Nanobody design against Fokinia triosephosphate isomerase

The target was triosephosphate isomerase from Fokinia: MIRDFFVIANWKMSGSLLFIQQMNTFIASWQEIKDVAFRKNSVRIKIVICPPHPYISSLHDVITSLDSDLLYLGAQDCSKYENGSYTGEVSAKALKEFGCSYVILGHQERRQMHENHDIITQKIEVAKKYDIVTIQCVNDHDIQDKVALSGDIIAYEPAQHIGATECESMDKISSITQLVKSTEKRKVIYGGAVNSDNVHLLYQITELDGILVGRSSLDYTEFTRLLYNVA

The starting nanobody, numbered sequentially rather than by an antibody scheme, was: QVQLQESGGGLVQPGGSLRLSCAASGRTSSDNPMSWFRQAPGKEREFVATALWDIGLMFYADSVQGRFTVSRDNAKNTVYLQMNSLKPEDTAVYYCAIYALDSSGRYRRYWGQGTQVTVSS

A model of the two together, with the target as the first chain:
């Protein structure tokens, strides 16, 4: 059977017009990698690139130049408000209009600044109204406290592994994945120190639907190698 | 407009060697990955080898692993397929291919015209 495997590339506050202009070789290499992955292991690698919002339009141009349905555009956040006089907010409607089909919500970095679970739930609701696939980030405390899981994709990111050099143990990632899936049918991905050296181990967790990658997505050589090593 | 031209095909005895060349012209980066495919009579075109120059990684179909090697000469904008220990089942038209932007800014796969390789005694 065919396995879908998500690779969410969260650029955080990084990226540049130059970085986008230099994507041609990466795009070409990834076209070869996706064909090998499907042919060899029956896996469809689905890439979602989540740039800072000012780069969404430029990235949309690159994605629409492809005759492929395996490279997608995501937002790093959206407003809890559908519309209105909210200076600085970016609506889910606008993000959809500019080509975003995914959104990361409740990332720990935003939660550390000002977000709570009620706000995140409201954002999920609004994003779903505009047919944007929601990626809800959770950590160990959220799972222990049984925080409501309403996102389409649940991204498990234990706080001690975000920005760290080593990822969480495969046994724990597998156990958390099974736990989250036991209550409702949903997609689960893992984030935290994912790189080209360890991604193959994450793929061996058969119930895991993908990964969320930060630092390793901001170097085309490393990201290409990571994608090759998935299967 | 990207154009690819293969050369170096021919008739060779089993166990022999051939070196195929693929010269590229037009709008292409020297770092764009390069693939070789082949098509035997009555069969579908099948993958042979790919070079991911940007990460220094080459991978091959199981049927040619250890016998075929991809290399390049950036000064000549040319990619090579060294084929050793050739077998009758390697008989096919060999095509090189790249993935690149066309003049309208869209990515597409470009194919060469093909070069015949025949392995028989």
């Amino acid at each position: 059977m065919i396995r879908d495997f998500f690779v969410i590339a969260n650029w955080k506050m990084s990226g540049s017009l130059l970085f986008i202009q230099q994507m041609n070789t990466f795009i070409a290499s990834w076209q070869e990698i996706k064909d090998v992955a499907f042919r060899k292991n029956s896996v469809r690698i689905k890439i979602v690139i989540c740039p800072p919002h000012p780069y969404i339009s430029s990235l949309h141009d690159v994605i629409t130049s492809l005759d492929s349905d395996l490279l997608y555009l995501g937002a790093q956040d959206c407003s809890k408000y559908e519309n209105g006089s909210y200076t600085g907010e970016v609506s889910a409607k606008a993000l959809k209009e500019f080509g975003c089909s995914y959104v990361i919500l409740g990332h720990q970095e935003r939660r550390q600044m000002h977000e709570n679970h009620d706000i995140i739930t409201q954002k999920i609701e609004v994003a779903k109204k505009y047919d944007i696939v929601t990626i809800q980030c959770v950590n160990d405390h959220d799972i222990q406290d049984k925080v409501a899981l309403s996102g389409d994709i649940i991204a498990y990111e234990p706080a001690q592994h975000i920005g760290a050099t080593e990822c969480e143990s495969m046994d724990k990632i597998s156990s958390i994945t099974q736990l989250v899936k036991s209550t409702e049918k949903r997609k689960v991905i893992y984030g935290g120190a994912v790189n080209s050296d360890n991604v193959h181990l994450l793929y061996q967790i058969t119930e895991l639907d993908g990964i969320l990658v930060g630092r390793s997505s901001l170097d085309y050589t490393e990201f290409t190698r990571l994608l090759y090593n998935v299967a | 407009q990207v154009q690819l031209q293969e050369s170096g095909g021919g008739l060779v005895q089993p166990g022999g060697s051939l070196r195929l060349s693929c010269a590229a012209s037009g709008r292409t980066s020297s770092d764009n990955p390069m693939s070789w495919f082949r098509q035997a009579p009555g069969k579908e075109r099948e993958f042979v080898a790919t070079a991911l120059w940007d990460i220094g990684l080459m991978f091959y179909a199981d049927s040619v692993q250890g016998r075929f090697t991809v290399s390049r000469d950036n000064a000549k904008n040319t990619v090579y397929l060294q084929m050793n220990s050739l077998k009758p089942e390697d008989t096919a038209v060999y095509y090189c291919a790249i993935y690149a932007l066309d003049s309208s800014g869209r990515y597409r796969r470009y194919w060469g015209q093909g070069t015949q390789v025949t392995v028989s005694s």

Every structure and binding outcome described here was predicted by computation, not measured.

The first candidate, S29T in the binder's CDR1, was predicted to weaken binding. Serine and threonine alike only grazed target T25, so the contacts did not explain the cost of the added methyl group.

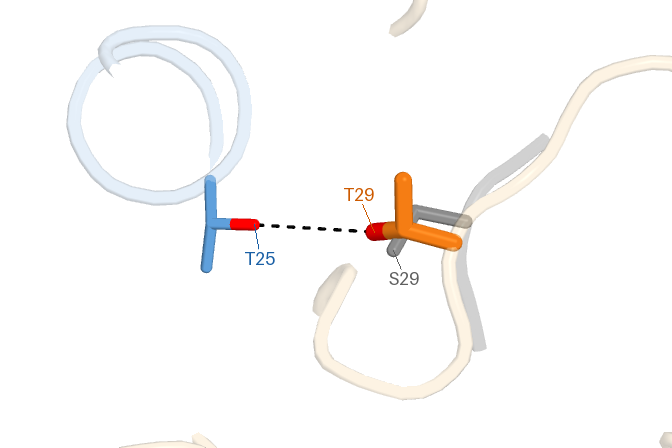
S29T beside target T25, with the old side chain in gray, the new one in orange and target residues in blue. In every panel, a dashed line is a polar contact in that particular model; the discussion ignores those that don't recur across predictions.

With Y99L in CDR3, computed binding went down. The tyrosine had rested against target A28 and Q31, whereas leucine met Q31 and E32 in a shifted pose. Among other rearrangements, binder T50 gained a hydrogen bond to target E32, and binder D54 lost its bond to target S29. The aromatic ring may have helped set the binder's position.

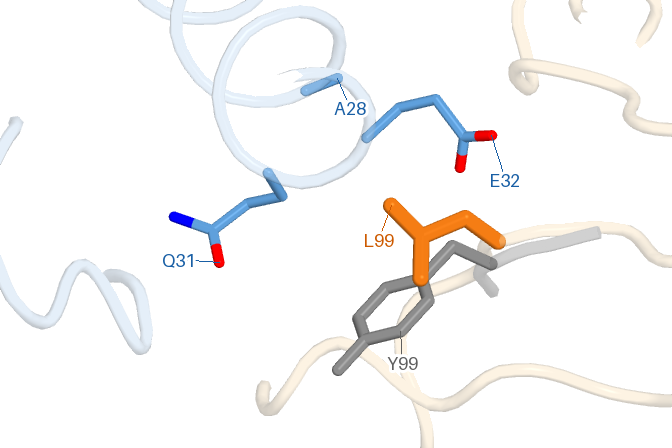
Y99L with target A28, Q31 and E32, the old binder superimposed on the new pose.

L101F, also in CDR3, made the nanobody far less likely to bind, by the model. Leucine had only brushed target N24, yet with phenylalanine no reliable binding arrangement emerged. Perhaps the rigid ring was too bulky for this part of the loop.

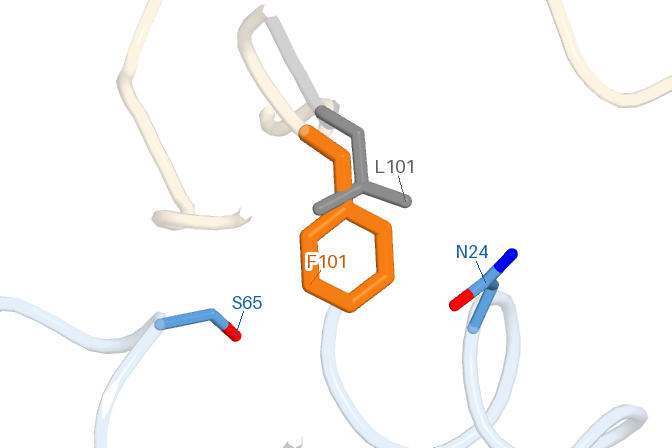
L101F overlaid on the parent's pose, with target N24 and S65.

The modelled interface deteriorated sharply with S35G in CDR1. Serine had hydrogen-bonded to target E32, and the glycine variant could not be placed with confidence. Glycine both removes the hydroxyl and loosens the backbone, and either effect could have contributed.

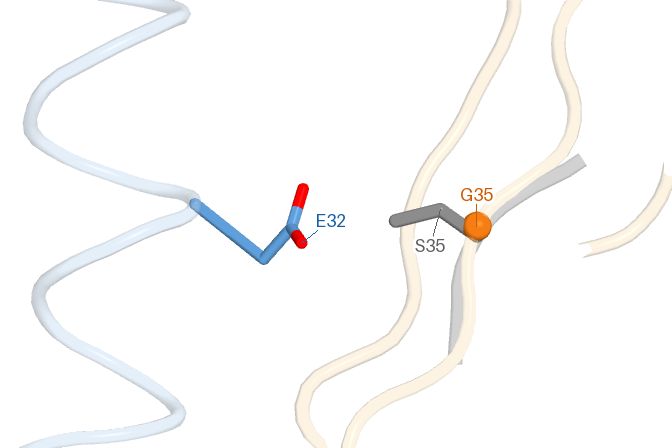
S35G next to target E32.

Y99N was predicted to weaken binding greatly. The tyrosine's packing against target A28 and Q31 gave way to an uncertain complex. Together with the leucine result, this suggested that the site favored a large ring, with a small polar amide an even poorer substitute than an aliphatic group.

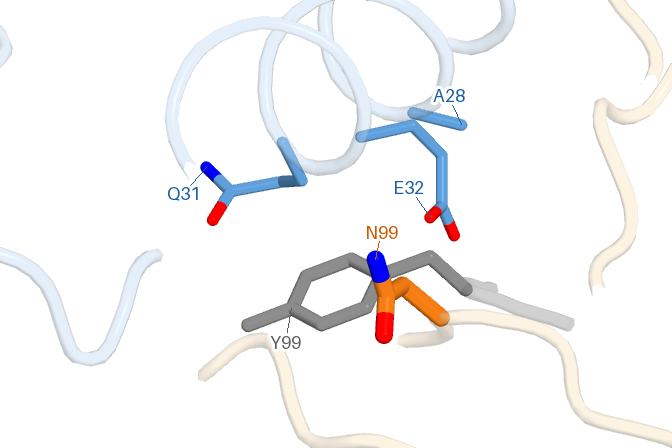
Y99N overlaid on the parent's pose, with target A28, Q31 and E32.

Computed binding fell steeply with R106Q in CDR3. Arginine had made only marginal contact with target S65, too little to explain why the glutamine variant lacked a dependable pose.

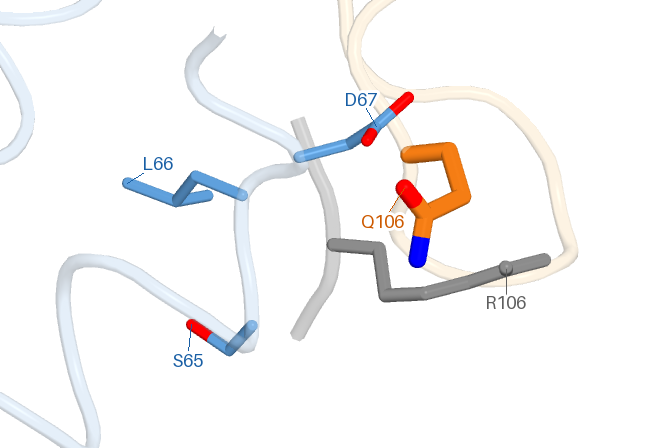
R106Q near target S65, L66 and D67.

R106Y likewise made the modelled interaction much weaker, leaving no well-defined complex. Since neither an amide nor an aromatic ring could stand in for arginine, its charge or reach may have mattered near the target loop that carries the acidic D67.

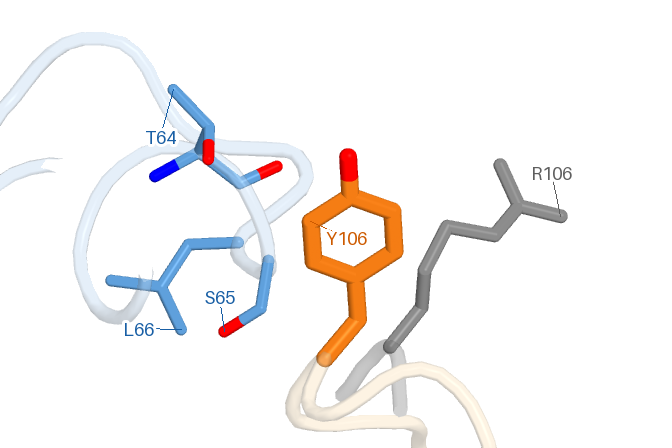
R106Y overlaid on the parent's pose, with target T64, S65 and L66.

L57K in CDR2 was predicted to strengthen binding, and this candidate replaced the starting design as the parent sequence. Lysine lay against target Y228 as leucine had, plausibly using its hydrocarbon stem while leaving its charge in water. Binder L52 and I55 now also packed against Y228, and binder F59 reached target I33, although I55 lost a backbone hydrogen bond to target R225. The benefit may have come from this closer seating of CDR2.

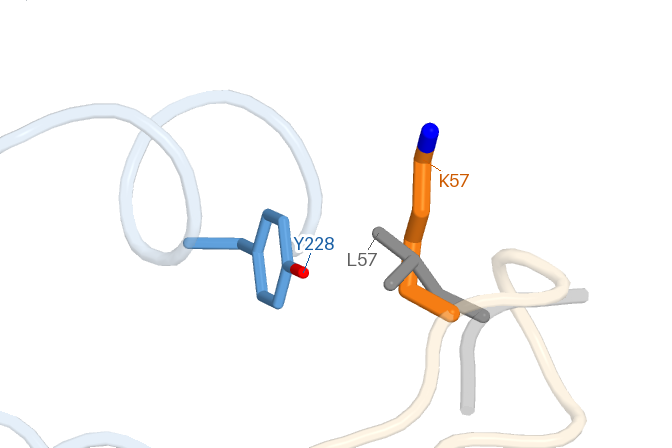
L57K against target Y228.

R109K in CDR3 left computed binding about the same and was not kept. Arginine had formed salt bridges with target E32 and D35, while lysine scarcely reached D35. The hydrogen bond from binder S35 to E32 disappeared too. These particular bonds therefore seemed dispensable, at least with a positive charge nearby, and the earlier cost of S35G probably involved more than a lost hydrogen bond.

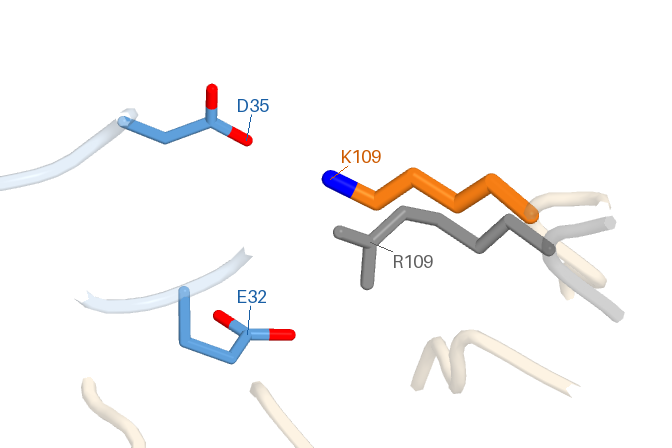
R109K with target E32 and D35.

With L52D in CDR2, the nanobody was far less likely to bind, by the model. Leucine had nestled among target S29, E32, I33 and Y228, and the aspartate variant found no convincing placement. Burying a carboxylate in this partly nonpolar site, beside the negative E32, was probably costly.

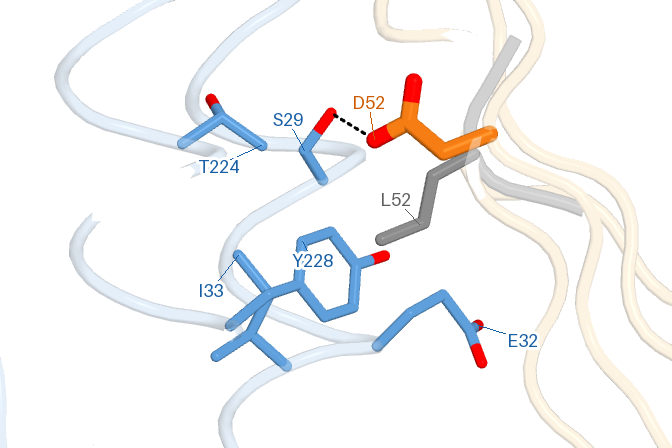
L52D among target S29, E32, I33, T224 and Y228.

L101M made little difference to the modelled interaction, and the parent sequence stayed as it was. In this parent, leucine packed against target N24, which methionine touched only lightly. The position appeared to accept a flexible, nonaromatic chain more readily than the phenylalanine tried earlier.

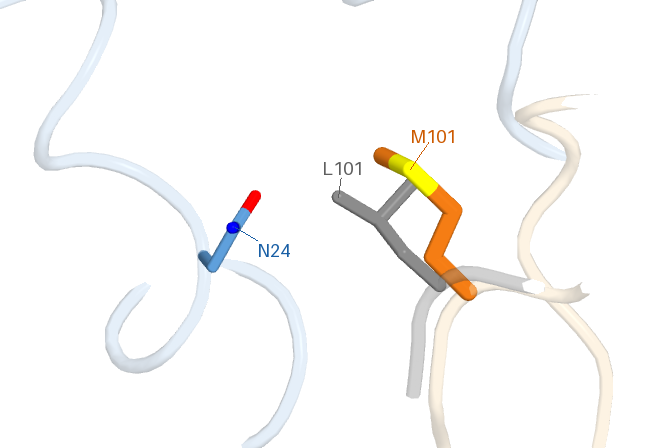
L101M beside target N24.

I55Q in CDR2 caused a large drop in computed binding. Isoleucine had lain along a target helix, against T221, T224, R225 and Y228, but with glutamine the binder's position became uncertain. The methyl groups, arginine stem and aromatic ring on that helix face presumably suited a branched hydrocarbon better than an amide needing hydrogen-bond partners.

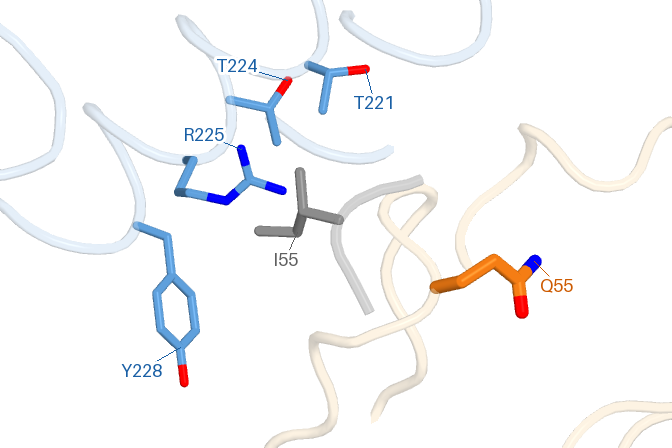
I55Q overlaid on the parent's pose, with target T221, T224, R225 and Y228.

The modelled interaction became much weaker with R109S. In place of a complex with salt bridges to target E32 and D35, there was no trustworthy pose. Given that lysine had been tolerated, this acidic patch seemed to call for a long, positively charged side chain.

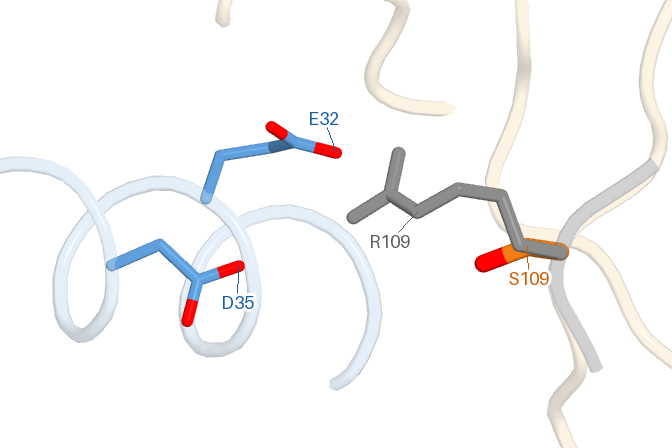
R109S overlaid on the parent's pose, with target E32 and D35.

With D54I in CDR2, the modelled interface improved, and the mutation joined L57K in the parent sequence. Aspartate had contacted target T25 and hydrogen-bonded to target S29. Isoleucine gave up that bond, kept T25 and extended to target Y220, T221 and T224. Either the added packing or the removal of a charge from the interface could have been responsible.

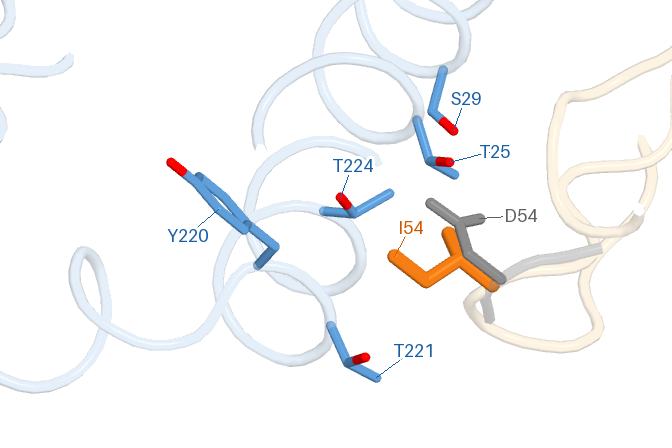
D54I with target T25, S29, Y220, T221 and T224.

I54S left predicted binding essentially unchanged, so isoleucine was retained. Serine merely skimmed target T25, S29, T221 and T224, and no longer reached Y220. That so much packing could go at no clear cost suggested that the preceding gain owed more to removing aspartate than to adding isoleucine.

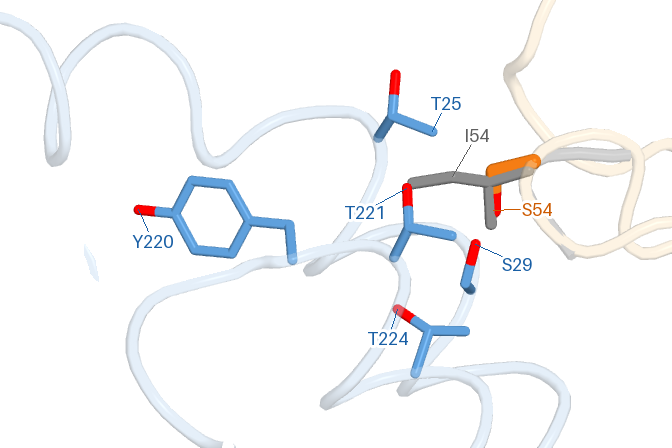
I54S with target T25, S29, Y220, T221 and T224.

Computed binding held roughly steady with Y107Q in CDR3, which was not adopted. Tyrosine had packed against target N24, I27, S65 and L66, with a hydrogen bond to N24 and a backbone-to-backbone bond with S65. Glutamine instead lay against target I27, A28 and L66 and hydrogen-bonded to Q31 and the backbone of N24. Elsewhere, binder Y99 and L101 gained packing on target E32 and N24 respectively, while binder R109 lost its salt bridge to target D35. The gains and losses apparently balanced.

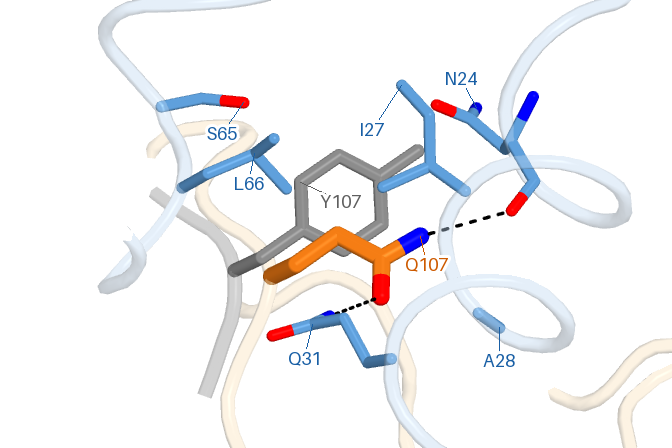
Y107Q among target N24, I27, A28, Q31, S65 and L66.

The best design overall carried D54I and L57K and was, by the model, far more likely to bind than the starting nanobody. Its sequence was: QVQLQESGGGLVQPGGSLRLSCAASGRTSSDNPMSWFRQAPGKEREFVATALWIIGKMFYADSVQGRFTVSRDNAKNTVYLQMNSLKPEDTAVYYCAIYALDSSGRYRRYWGQGTQVTVSS

Its interface was predicted with confidence and lay mainly on helical parts of the target. Beyond the mutated positions, it included hydrogen bonds absent at the start: binder N32 to target T25, the backbone of binder M58 to target Y228, and binder R106 to the backbone of target T64. The binder's framework also engaged target K40, through a backbone hydrogen bond from Y60 and a salt bridge from D62.

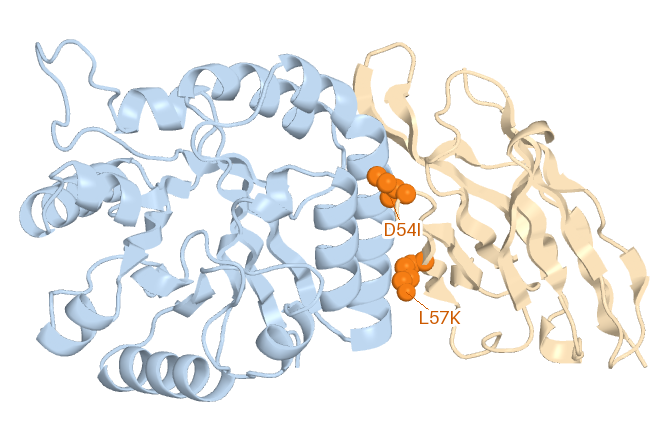
The final complex, with the target in pale blue, the binder in pale orange and the side chains from D54I and L57K as orange spheres.

Taken together, the predictions favored a binder whose CDR2 laid nonpolar side chains over target I33 and the helix face from Y220 to Y228. Binder L52 and I55 carried that packing, alongside the untested F59. Position 54 did best uncharged, as isoleucine or serine, and position 57 did better as lysine than as leucine. Facing the target stretch from A28 to D35, the model preferred serine at binder position 35, tyrosine at 99 and a positive charge at 109, and it also preferred arginine at 106 near target T64 and S65. There was latitude for methionine at binder position 101 and glutamine at 107. The changes to avoid, by these predictions, were aspartate at 52 or 54, glutamine at 55, glycine at 35, threonine at 29, smaller residues at 99, phenylalanine at 101, and loss of the positive charge at 106 or 109.